Biochemist: The target is the RNA polymerase subunit sigma-70 from Prevotellaceae, possibly just one domain of it. The site is a largely helical surface mixing hydrophobic and charged side chains.

The target sequence is MDIQEFIHGVEGLRSNLLKQARHYLNDADDAEDAVQETLVKLWVVRDRVAEASKMRNMAAVVCRNVSLNMLRDKRQIVSIDGAWEVASHANPEIQLEEREGRQRLQRSVRALTDKQRAMLRMRNVENMQYADIAKIMGTSESSVRGMISKARMALVQLMKGPEL

Our first template, an 83-residue minibinder, is SDEERREKIFERIYRETREKLKKTKNPPERRRAIIHFLLIAFLFGGPEERKEIVKEIKKSKNPEDKIELRAALRIIEELAKIL

Predicted structure:
């Protein structure tokens, strides 16, 4: 499925997804962001979905999970310690290690297959239930659990490197 | 059964990573161990287990561990964005 086919196929979904996101999110900009993120995620898995009705069902599941995650993230405390920012700024060695860690992370994620990355996102970022992931992937829960386990171990090994 | 398997894998990897962190005195190696520990928590732990691990590292009497925790959390937050 190319991008023009995808855009045409999801064109009619946007209004319903926005209504769904507004059900969970009071802020209109948050709801628009949730719809946009939902469409990006559907693009990633577009080749797994042959029928428009299945695309609609998957879009609804993804939109709900995106909206609930956004609602939860608003309540998270991100700052660990205010004095921490001053210390990080004053220590060039820590800043270098952060840059090297980010580079290893980026290489490690690029080494995963698109399928592995999508499954890790669905499970570890979206907190999607295995049953819902199985519906999206068109396979059994048992198969999804195995594929996610392999993807997790692959990322662990890639991040481990020779130093670990 | 699946929950039991997840718990056994997490407990084994968690224990191994925690022991490595206790034995490692070299600052660069401690940094990498903290990143690895948080990666395990992100991949295998639930939200509450992840919070408990952060609290455990914050209790460390080594002041550099708190600095390294902040850096490691930024790396794990980026992982969540780019997956």
């Amino acid at each position: 499925m190319d991008i023009q086919e995808f855009i045409h196929g999801v064109e009619g979904l946007r209004s319903n997804l926005l209504k769904q996101a507004r059900h969970y999110l009071n802020d209109a900009d948050d709801a628009e962001d949730a719809v946009q993120e939902t469409l990006v995620k559907l693009w990633v898995v577009r080749d797994r979905v042959a029928e428009a009705s299945k695309m609609r069902n998957m879009a609804a599941v993804v939109c709900r999970n995106v909206s609930l995650n956004m609602l939860r993230d608003k309540r998270q405390i991100v700052s660990i310690d205010g004095a921490w920012e001053v210390a990080s700024h004053a220590n060039p060695e820590i800043q270098l290690e952060e840059r090297e860690g980010r580079q290893r992370l980026q290489r490690s994620v690029r080494a995963l297959t698109d399928k592995q990355r999508a499954m890790l996102r669905m499970r570890n970022v979206e907190n999607m239930q295995y049953a819902d992931i199985a519906k999206i992937m068109g396979t059994s829960e048992s198969s999804v659990r195995g594929m996610i386990s392999k993807a997790r171990m692959a990322l662990v090994q890639l991040m481990k490197g020779p130093e670990l | 059964s699946d929950e039991e398997r997840r718990e056994k894998i997490f407990e084994r990897i968690y224990r191994e990573t925690r022991e490595k962190l206790k034995k490692t005195k070299n600052p660069p190696e401690r940094r990498r161990a903290i990143i690895h520990f948080l990666l395990i928590a992100f991949l295998f732990g639930g939200p509450e287990e992840r919070k408990e691990i952060v609290k455990e590292i914050k209790k460390s009497k080594n002041p550099e561990d708190k600095i390294e925790l902040r850096a490691a959390l930024r790396i794990i937050e980026e992982l969540a964005k780019i997956l």

Structural biologist: Every structure and binding effect we discuss is computed, not measured. The binder engages mainly through its second and fourth helices. Changes are always to the binder, and the partners we name belong to the target.

Biochemist: Take lysine 20 to leucine with phenylalanine 44 to valine. Lys20 grazes the target's tail, while Phe44 rests against Arg152. Is this variant predicted to bind more strongly or more weakly than the template?

Structural biologist: More weakly. Leu20 finds no lasting partner and Val44 hardly reaches Arg152. Valine may be too short to cover the arginine, though either change could be responsible.

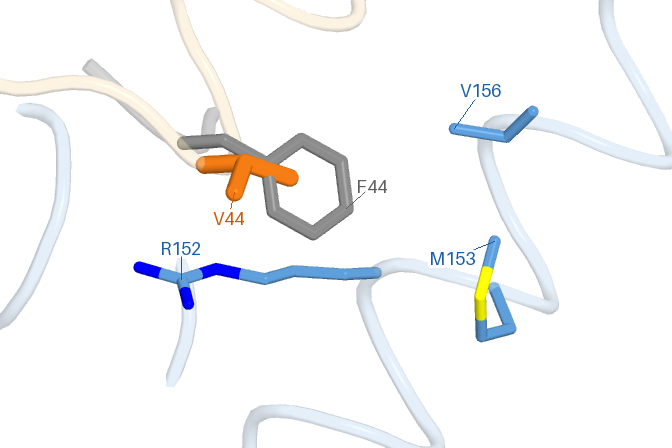
Phenylalanine 44 to valine near Arg152, Met153 and Val156, with the old side chain gray, the new one orange and target residues blue. Here and below, any dashes link polar atoms that lie close in one sampled model; the discussion ignores those that don't recur across predictions.

Biochemist: Consider arginine 50 to tyrosine, glutamate 78 to arginine, leucine 79 to phenylalanine and lysine 81 to asparagine. Glu78 pairs with Arg102 and hydrogen-bonds to Gln106, Leu79 lies against Leu105 and Leu155, and the others only skim the target. Should affinity rise or fall?

Structural biologist: It is predicted to fall. Phe79 adds Val109, but the binder shifts and Arg78 puts positive charge beside Arg102. Repulsion is one plausible cause.

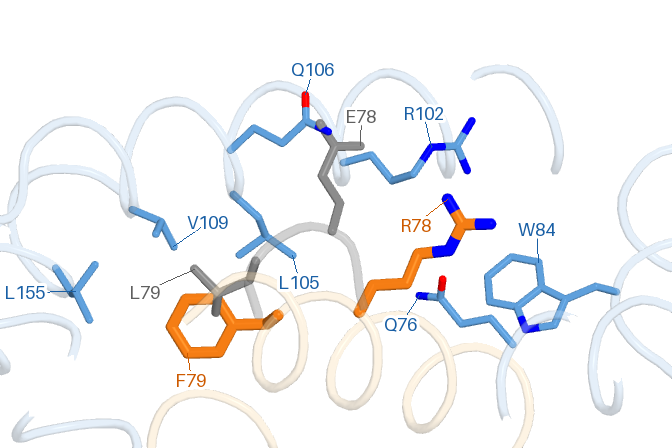
Leucine 79 to phenylalanine and glutamate 78 to arginine near target Arg102, Leu105, Val109 and Leu155.

Biochemist: Arginine 31, in the second helix, forms a salt bridge with Glu97. Does arginine 31 to lysine bind less well?

Structural biologist: Yes, less well in the prediction. Lys31 keeps the bridge, and although binder Leu73 loses touch with Ile80, the contacts offer no clear explanation.

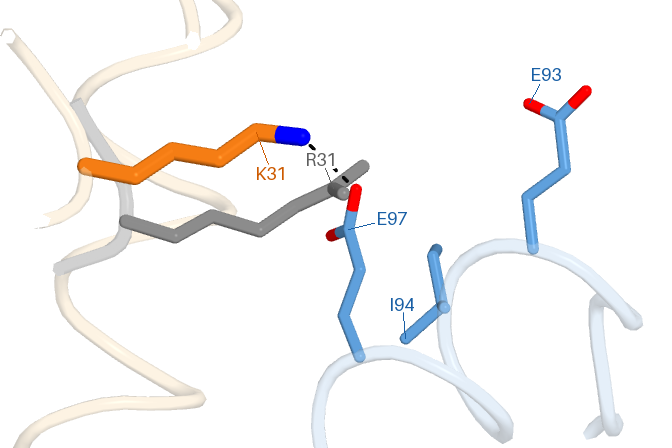
Arginine 31 to lysine near target Glu93, Ile94 and Glu97.

Biochemist: What about lysine 66 to arginine with glutamate 68 to proline? Lys66 leans on Trp84, and Glu68 brushes Ile94. Stronger or weaker?

Structural biologist: Weaker, as modelled. Both new residues merely graze Trp84. Proline lacks the backbone hydrogen a helix relies on, so it may disturb the fourth helix.

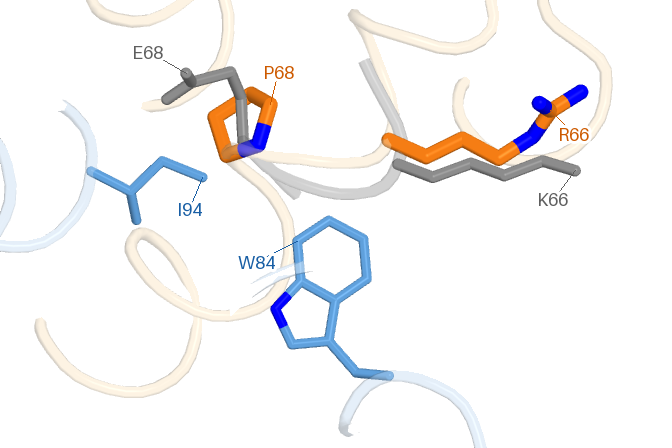
Lysine 66 to arginine and glutamate 68 to proline near target Trp84 and Ile94.

Biochemist: Assess aspartate 2 to glutamate with leucine 43 to phenylalanine. Asp2 has no regular partner. Leu43 nestles against Arg152 and Leu155, with backbone hydrogen bonds to Asn124 and Arg152.

Structural biologist: It is likely to lose a great deal of affinity. No reliable placement emerges, so there are no contacts to read. The ring may be too bulky, but it isn't tested alone.

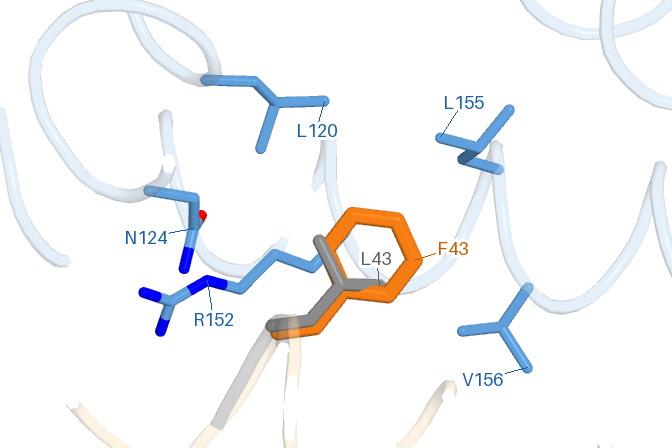
Leucine 43 to phenylalanine near target Asn124, Arg152 and Leu155.

Biochemist: Take histidine 36 to methionine, proline 47 to glutamate and arginine 74 to lysine. His36 touches Leu164, Pro47 has no partner, and Arg74 bridges to Glu98. Is binding poorer?

Structural biologist: No, it is predicted to be better, and this becomes the template. Lys74 gives up the bridge and Glu47 only skims Gln76, but Met36 settles against Met159 and Lys160. Methionine's flexible, greasy chain may suit that patch, though the credit is shared.

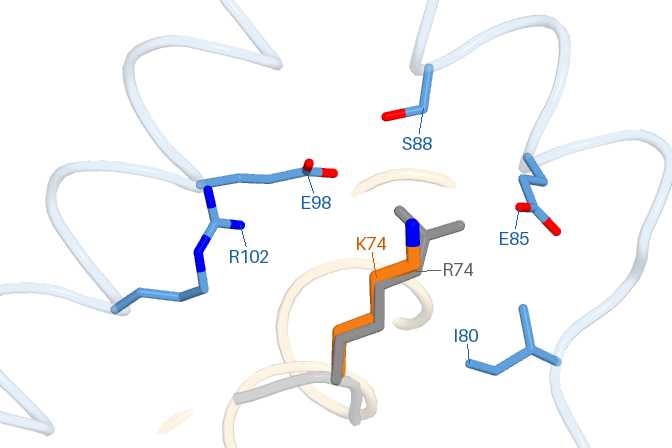
Arginine 74 to lysine near target Glu85, Glu98 and Arg102.

Biochemist: Leu43 has its backbone bonds and its packing against Arg152 and Leu155. Is leucine 43 to valine stronger or weaker?

Structural biologist: Predicted weaker. The backbone bonds and Arg152 contact survive, but Leu155 is out of reach. The shorter chain probably leaves hydrophobic space unfilled.

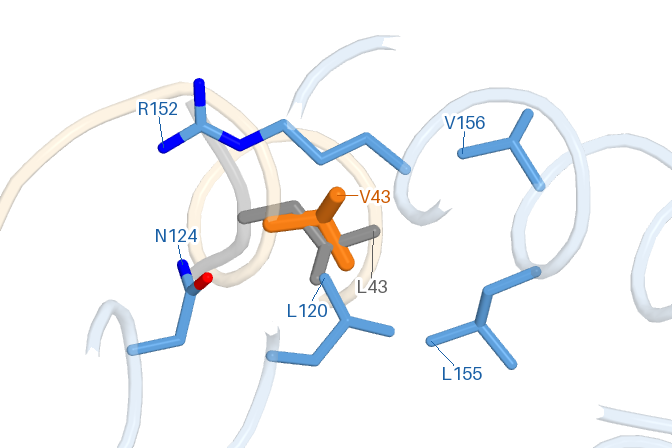
Leucine 43 to valine near target Asn124, Arg152 and Leu155.

Biochemist: Try arginine 31 to lysine, isoleucine 35 to phenylalanine and lysine 58 to histidine. Arg31 pairs with Glu97, Ile35 brushes Met159, and Lys58 brushes Ser79. Gain or loss?

Structural biologist: An expected loss of affinity. Lys31 keeps the bridge with less packing, and His58 hardly engages. Phe35 reaches Met159 as binder Met36 loses it, so they may compete. Lys31 alone was also unfavorable.

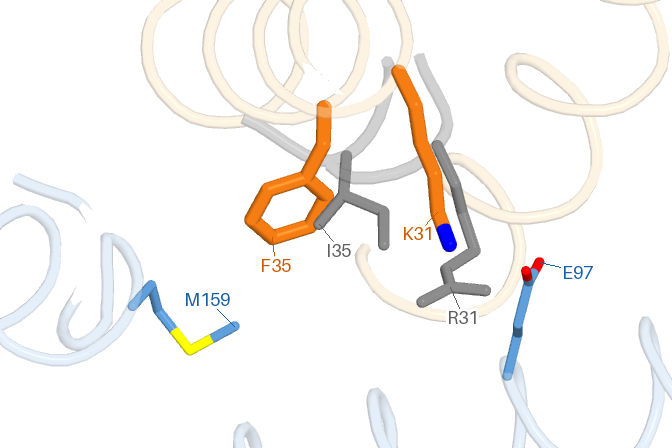
Arginine 31 to lysine and isoleucine 35 to phenylalanine near target Glu97 and Met159.

Biochemist: Consider isoleucine 67 to glycine with leucine 83 to tryptophan. Ile67 touches Ile94, and the terminal Leu83 sits among Val109, Leu120, Arg121 and Val125. Does it bind less well?

Structural biologist: Yes, far less well by prediction, with no trustworthy arrangement of the complex. Glycine removes a hydrophobic side chain and loosens helices, while tryptophan may overfill its pocket. Either could be the cause.

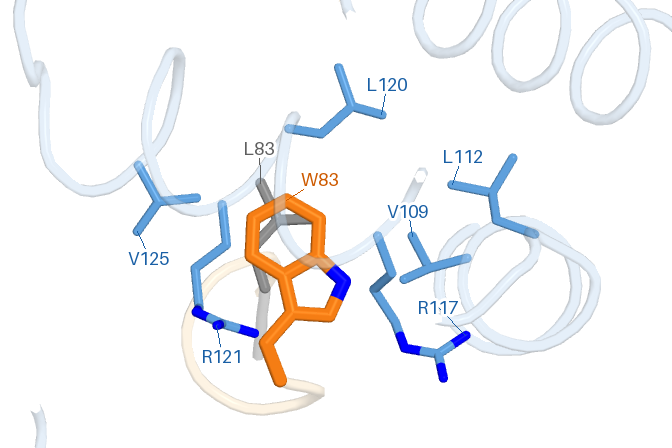
Leucine 83 to tryptophan near target Val109, Leu120, Arg121 and Val125.

Biochemist: Arginine 6, in the first helix, lies near the target's Arg145. Is arginine 6 to glutamate stronger or weaker?

Structural biologist: Stronger in the model, so it is the new template. Glu6 forms salt bridges with Arg145 and Arg152. This single change apparently turns repulsion into attraction.

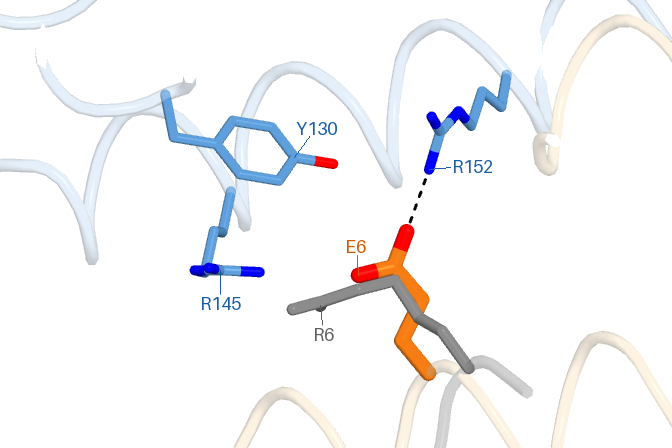
Arginine 6 to glutamate near target Tyr130, Arg145 and Arg152.

Biochemist: Assess leucine 43 to serine. The leucine still lies against Arg152 and Leu155.

Structural biologist: A large loss of affinity is likely. Ser43 retains both backbone bonds and touches Arg152, but misses Leu155. Serine is smaller and more polar than valine and fares worse, suggesting that hydrophobic bulk matters here.

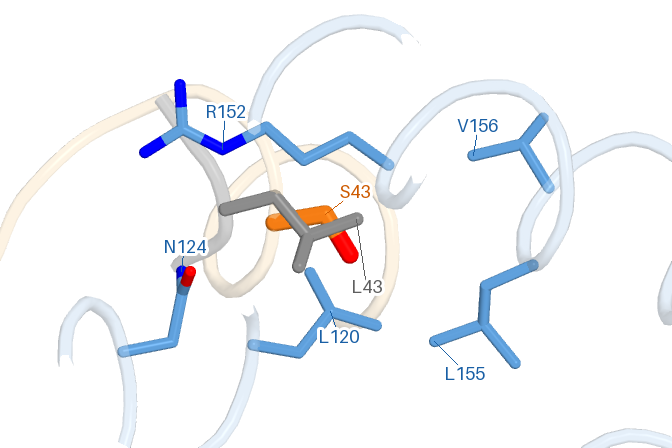
Leucine 43 to serine near target Asn124, Arg152 and Leu155.

Biochemist: Take leucine 43 to isoleucine, lysine 66 to arginine and glutamate 78 to tyrosine. Leu43 is as before, Lys66 now has no partner, and Glu78 lies against Arg102 and Leu105. Is binding poorer?

Structural biologist: No, it is predicted to be about as good, and the template stays. The binder shifts, Ile43 adds Val156 and Met159, and Tyr78 keeps only Arg102. Isoleucine plausibly supplies leucine's bulk, though gains and losses could be cancelling.

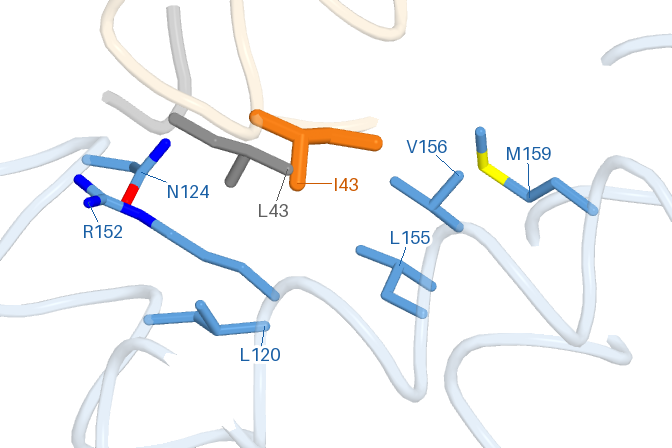
Leucine 43 to isoleucine near target Arg152, Leu155, Val156 and Met159.

Biochemist: What about isoleucine 40 to tyrosine with phenylalanine 44 to tyrosine? Ile40 now just grazes Val156, and Phe44 covers Arg152. Stronger or weaker?

Structural biologist: Predicted stronger, and both are carried forward. Tyr40 rests on Val156, and Tyr44 keeps a ring against Arg152. The binder shifts: its Leu43 loses Leu155, but its Asp2 pairs with Arg145 and its Glu6 hydrogen-bonds to Tyr130. The benefit may come partly from that reseating.

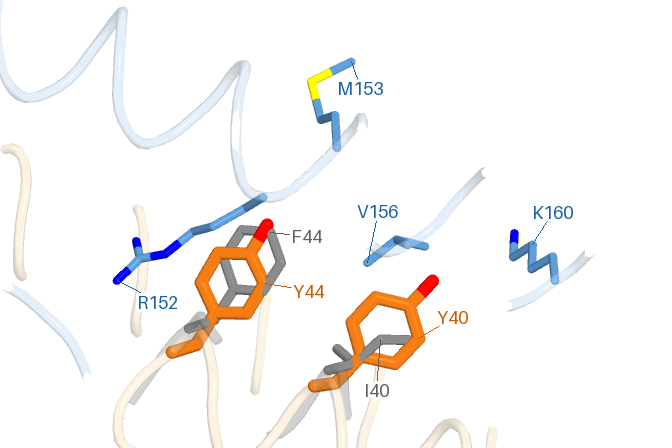
Phenylalanine 44 to tyrosine and isoleucine 40 to tyrosine near target Arg152, Met153 and Val156.

Biochemist: Assess aspartate 2 to asparagine with leucine 43 to lysine. Asp2 has its bridge to Arg145, and Leu43 its backbone bonds and Arg152 contact.

Structural biologist: Affinity is expected to drop sharply, and the binder finds no dependable position. Asparagine removes a negative charge, while lysine would bring a positive one beside Arg152. Both could hurt on this basic surface.

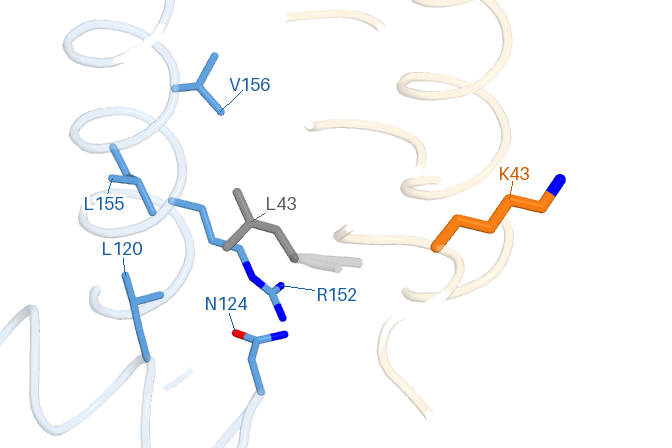
Leucine 43 to lysine, laid onto the template's pose, near target Asn124, Arg152 and Leu155.

Biochemist: Consider arginine 12 to lysine, isoleucine 13 to tyrosine, alanine 80 to proline and isoleucine 82 to leucine. The first two have no steady partners, Ala80 skims Val125, and Ile82 meets Leu105, Gln106 and Val109. Does it bind less well?

Structural biologist: No, better in the prediction, giving a new template. Pro80 sits against Val125, Leu82 keeps the same neighbors, and Tyr13 brushes Met153. Binder Glu78 loses its bridge to Arg102. Proline may be easier to accommodate near a helix end, but no change is isolated.

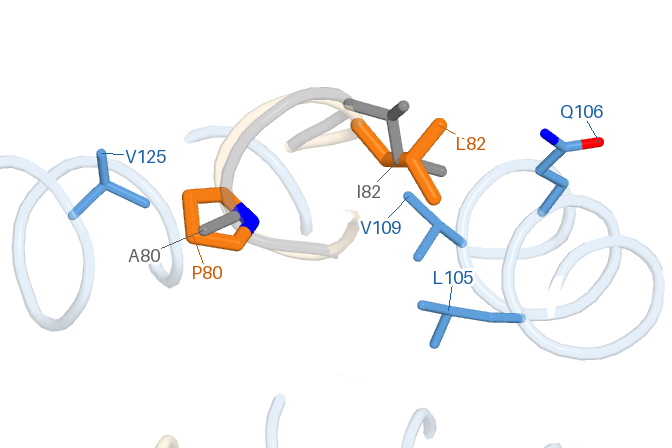
Isoleucine 82 to leucine and alanine 80 to proline, with the old binder laid onto the new pose, near target Leu105, Val109 and Val125.

Biochemist: Arginine 32 sits near Arg104, bridges to Glu163 and hydrogen-bonds to the backbone of Met159 and Lys160. Is arginine 32 to glutamate stronger or weaker?

Structural biologist: Neither, it is predicted to be on par, so we keep the template. Glu32 pairs with Arg104 but gives up the other bonds, probably an even trade.

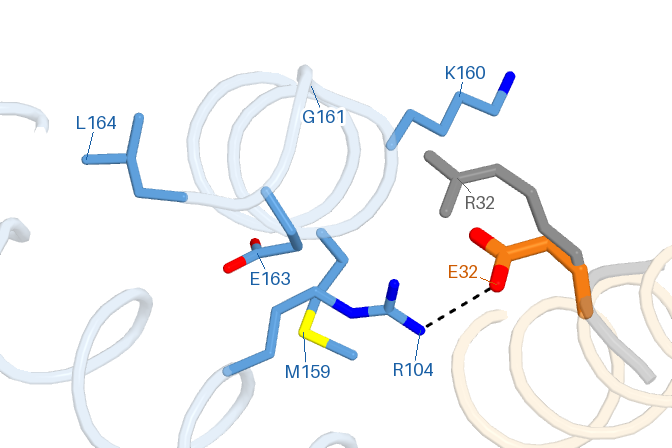
Arginine 32 to glutamate near target Arg104, Met159, Lys160 and Glu163.

Biochemist: Assess lysine 58 to tryptophan with alanine 71 to isoleucine. Lys58 now has no partner, and Ala71 touches Glu98.

Structural biologist: It is likely to gain affinity, and both changes stay. Trp58 makes no lasting contact, whereas Ile71 reaches Trp84, Ile94, Glu97 and Glu98. Filling that space is the likelier reason, though neither is tested alone.

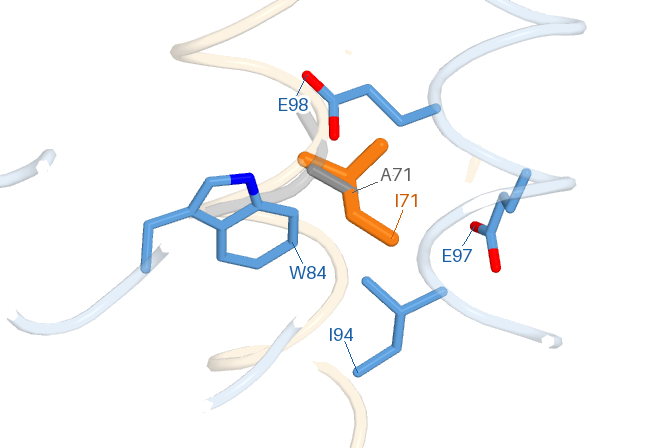
Alanine 71 to isoleucine near target Trp84, Ile94, Glu97 and Glu98.

Biochemist: Which design comes out best overall?

Structural biologist: That last variant, with a confidently modelled interface and predicted binding far better than at the start.

Its sequence is SDEEREEKIFEKYYRETREKLKKTKNPPERRRAIIMFLLYAFLYGGEEERKEIVKEIWKSKNPEDKIELRIALKIIEELPKLL

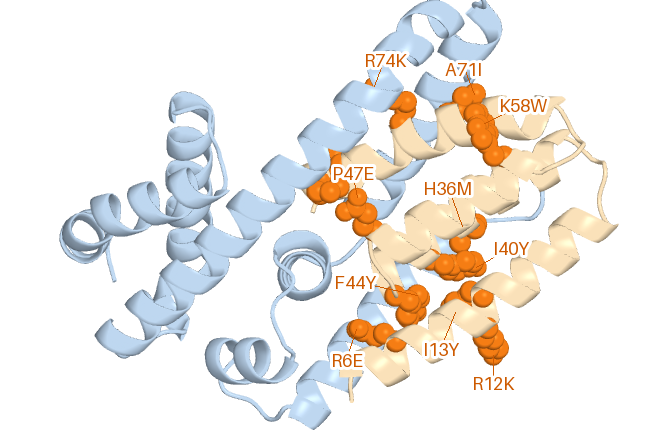
The final complex, with the target pale blue, the binder pale orange and side chains that differ from the start as orange spheres.

Biochemist: So what does this target want from a binder?

Structural biologist: The predictions favor acidic residues on the first helix, especially binder Glu6, facing the target's Arg123, Arg145 and Arg152. On the second helix they favor arginine at 31 and a leucine-sized hydrophobic chain at 43, whose backbone bonds to Asn124 and Arg152.

With less certainty, since these changes come in groups, they favor methionine at 36, aromatic rings at 40 and 44, and isoleucine at 71 against the target's Trp84 and Ile94. Binder Leu79, Pro80, Leu82 and Leu83 cover the patch around target Leu105, Val109 and Val125.

They argue against small or polar residues at 43 and positive charge at 6. Lysine or phenylalanine at 43, arginine at 78, tryptophan at 83, and glycine or proline at 67 and 68 are also suspect, though none appears alone.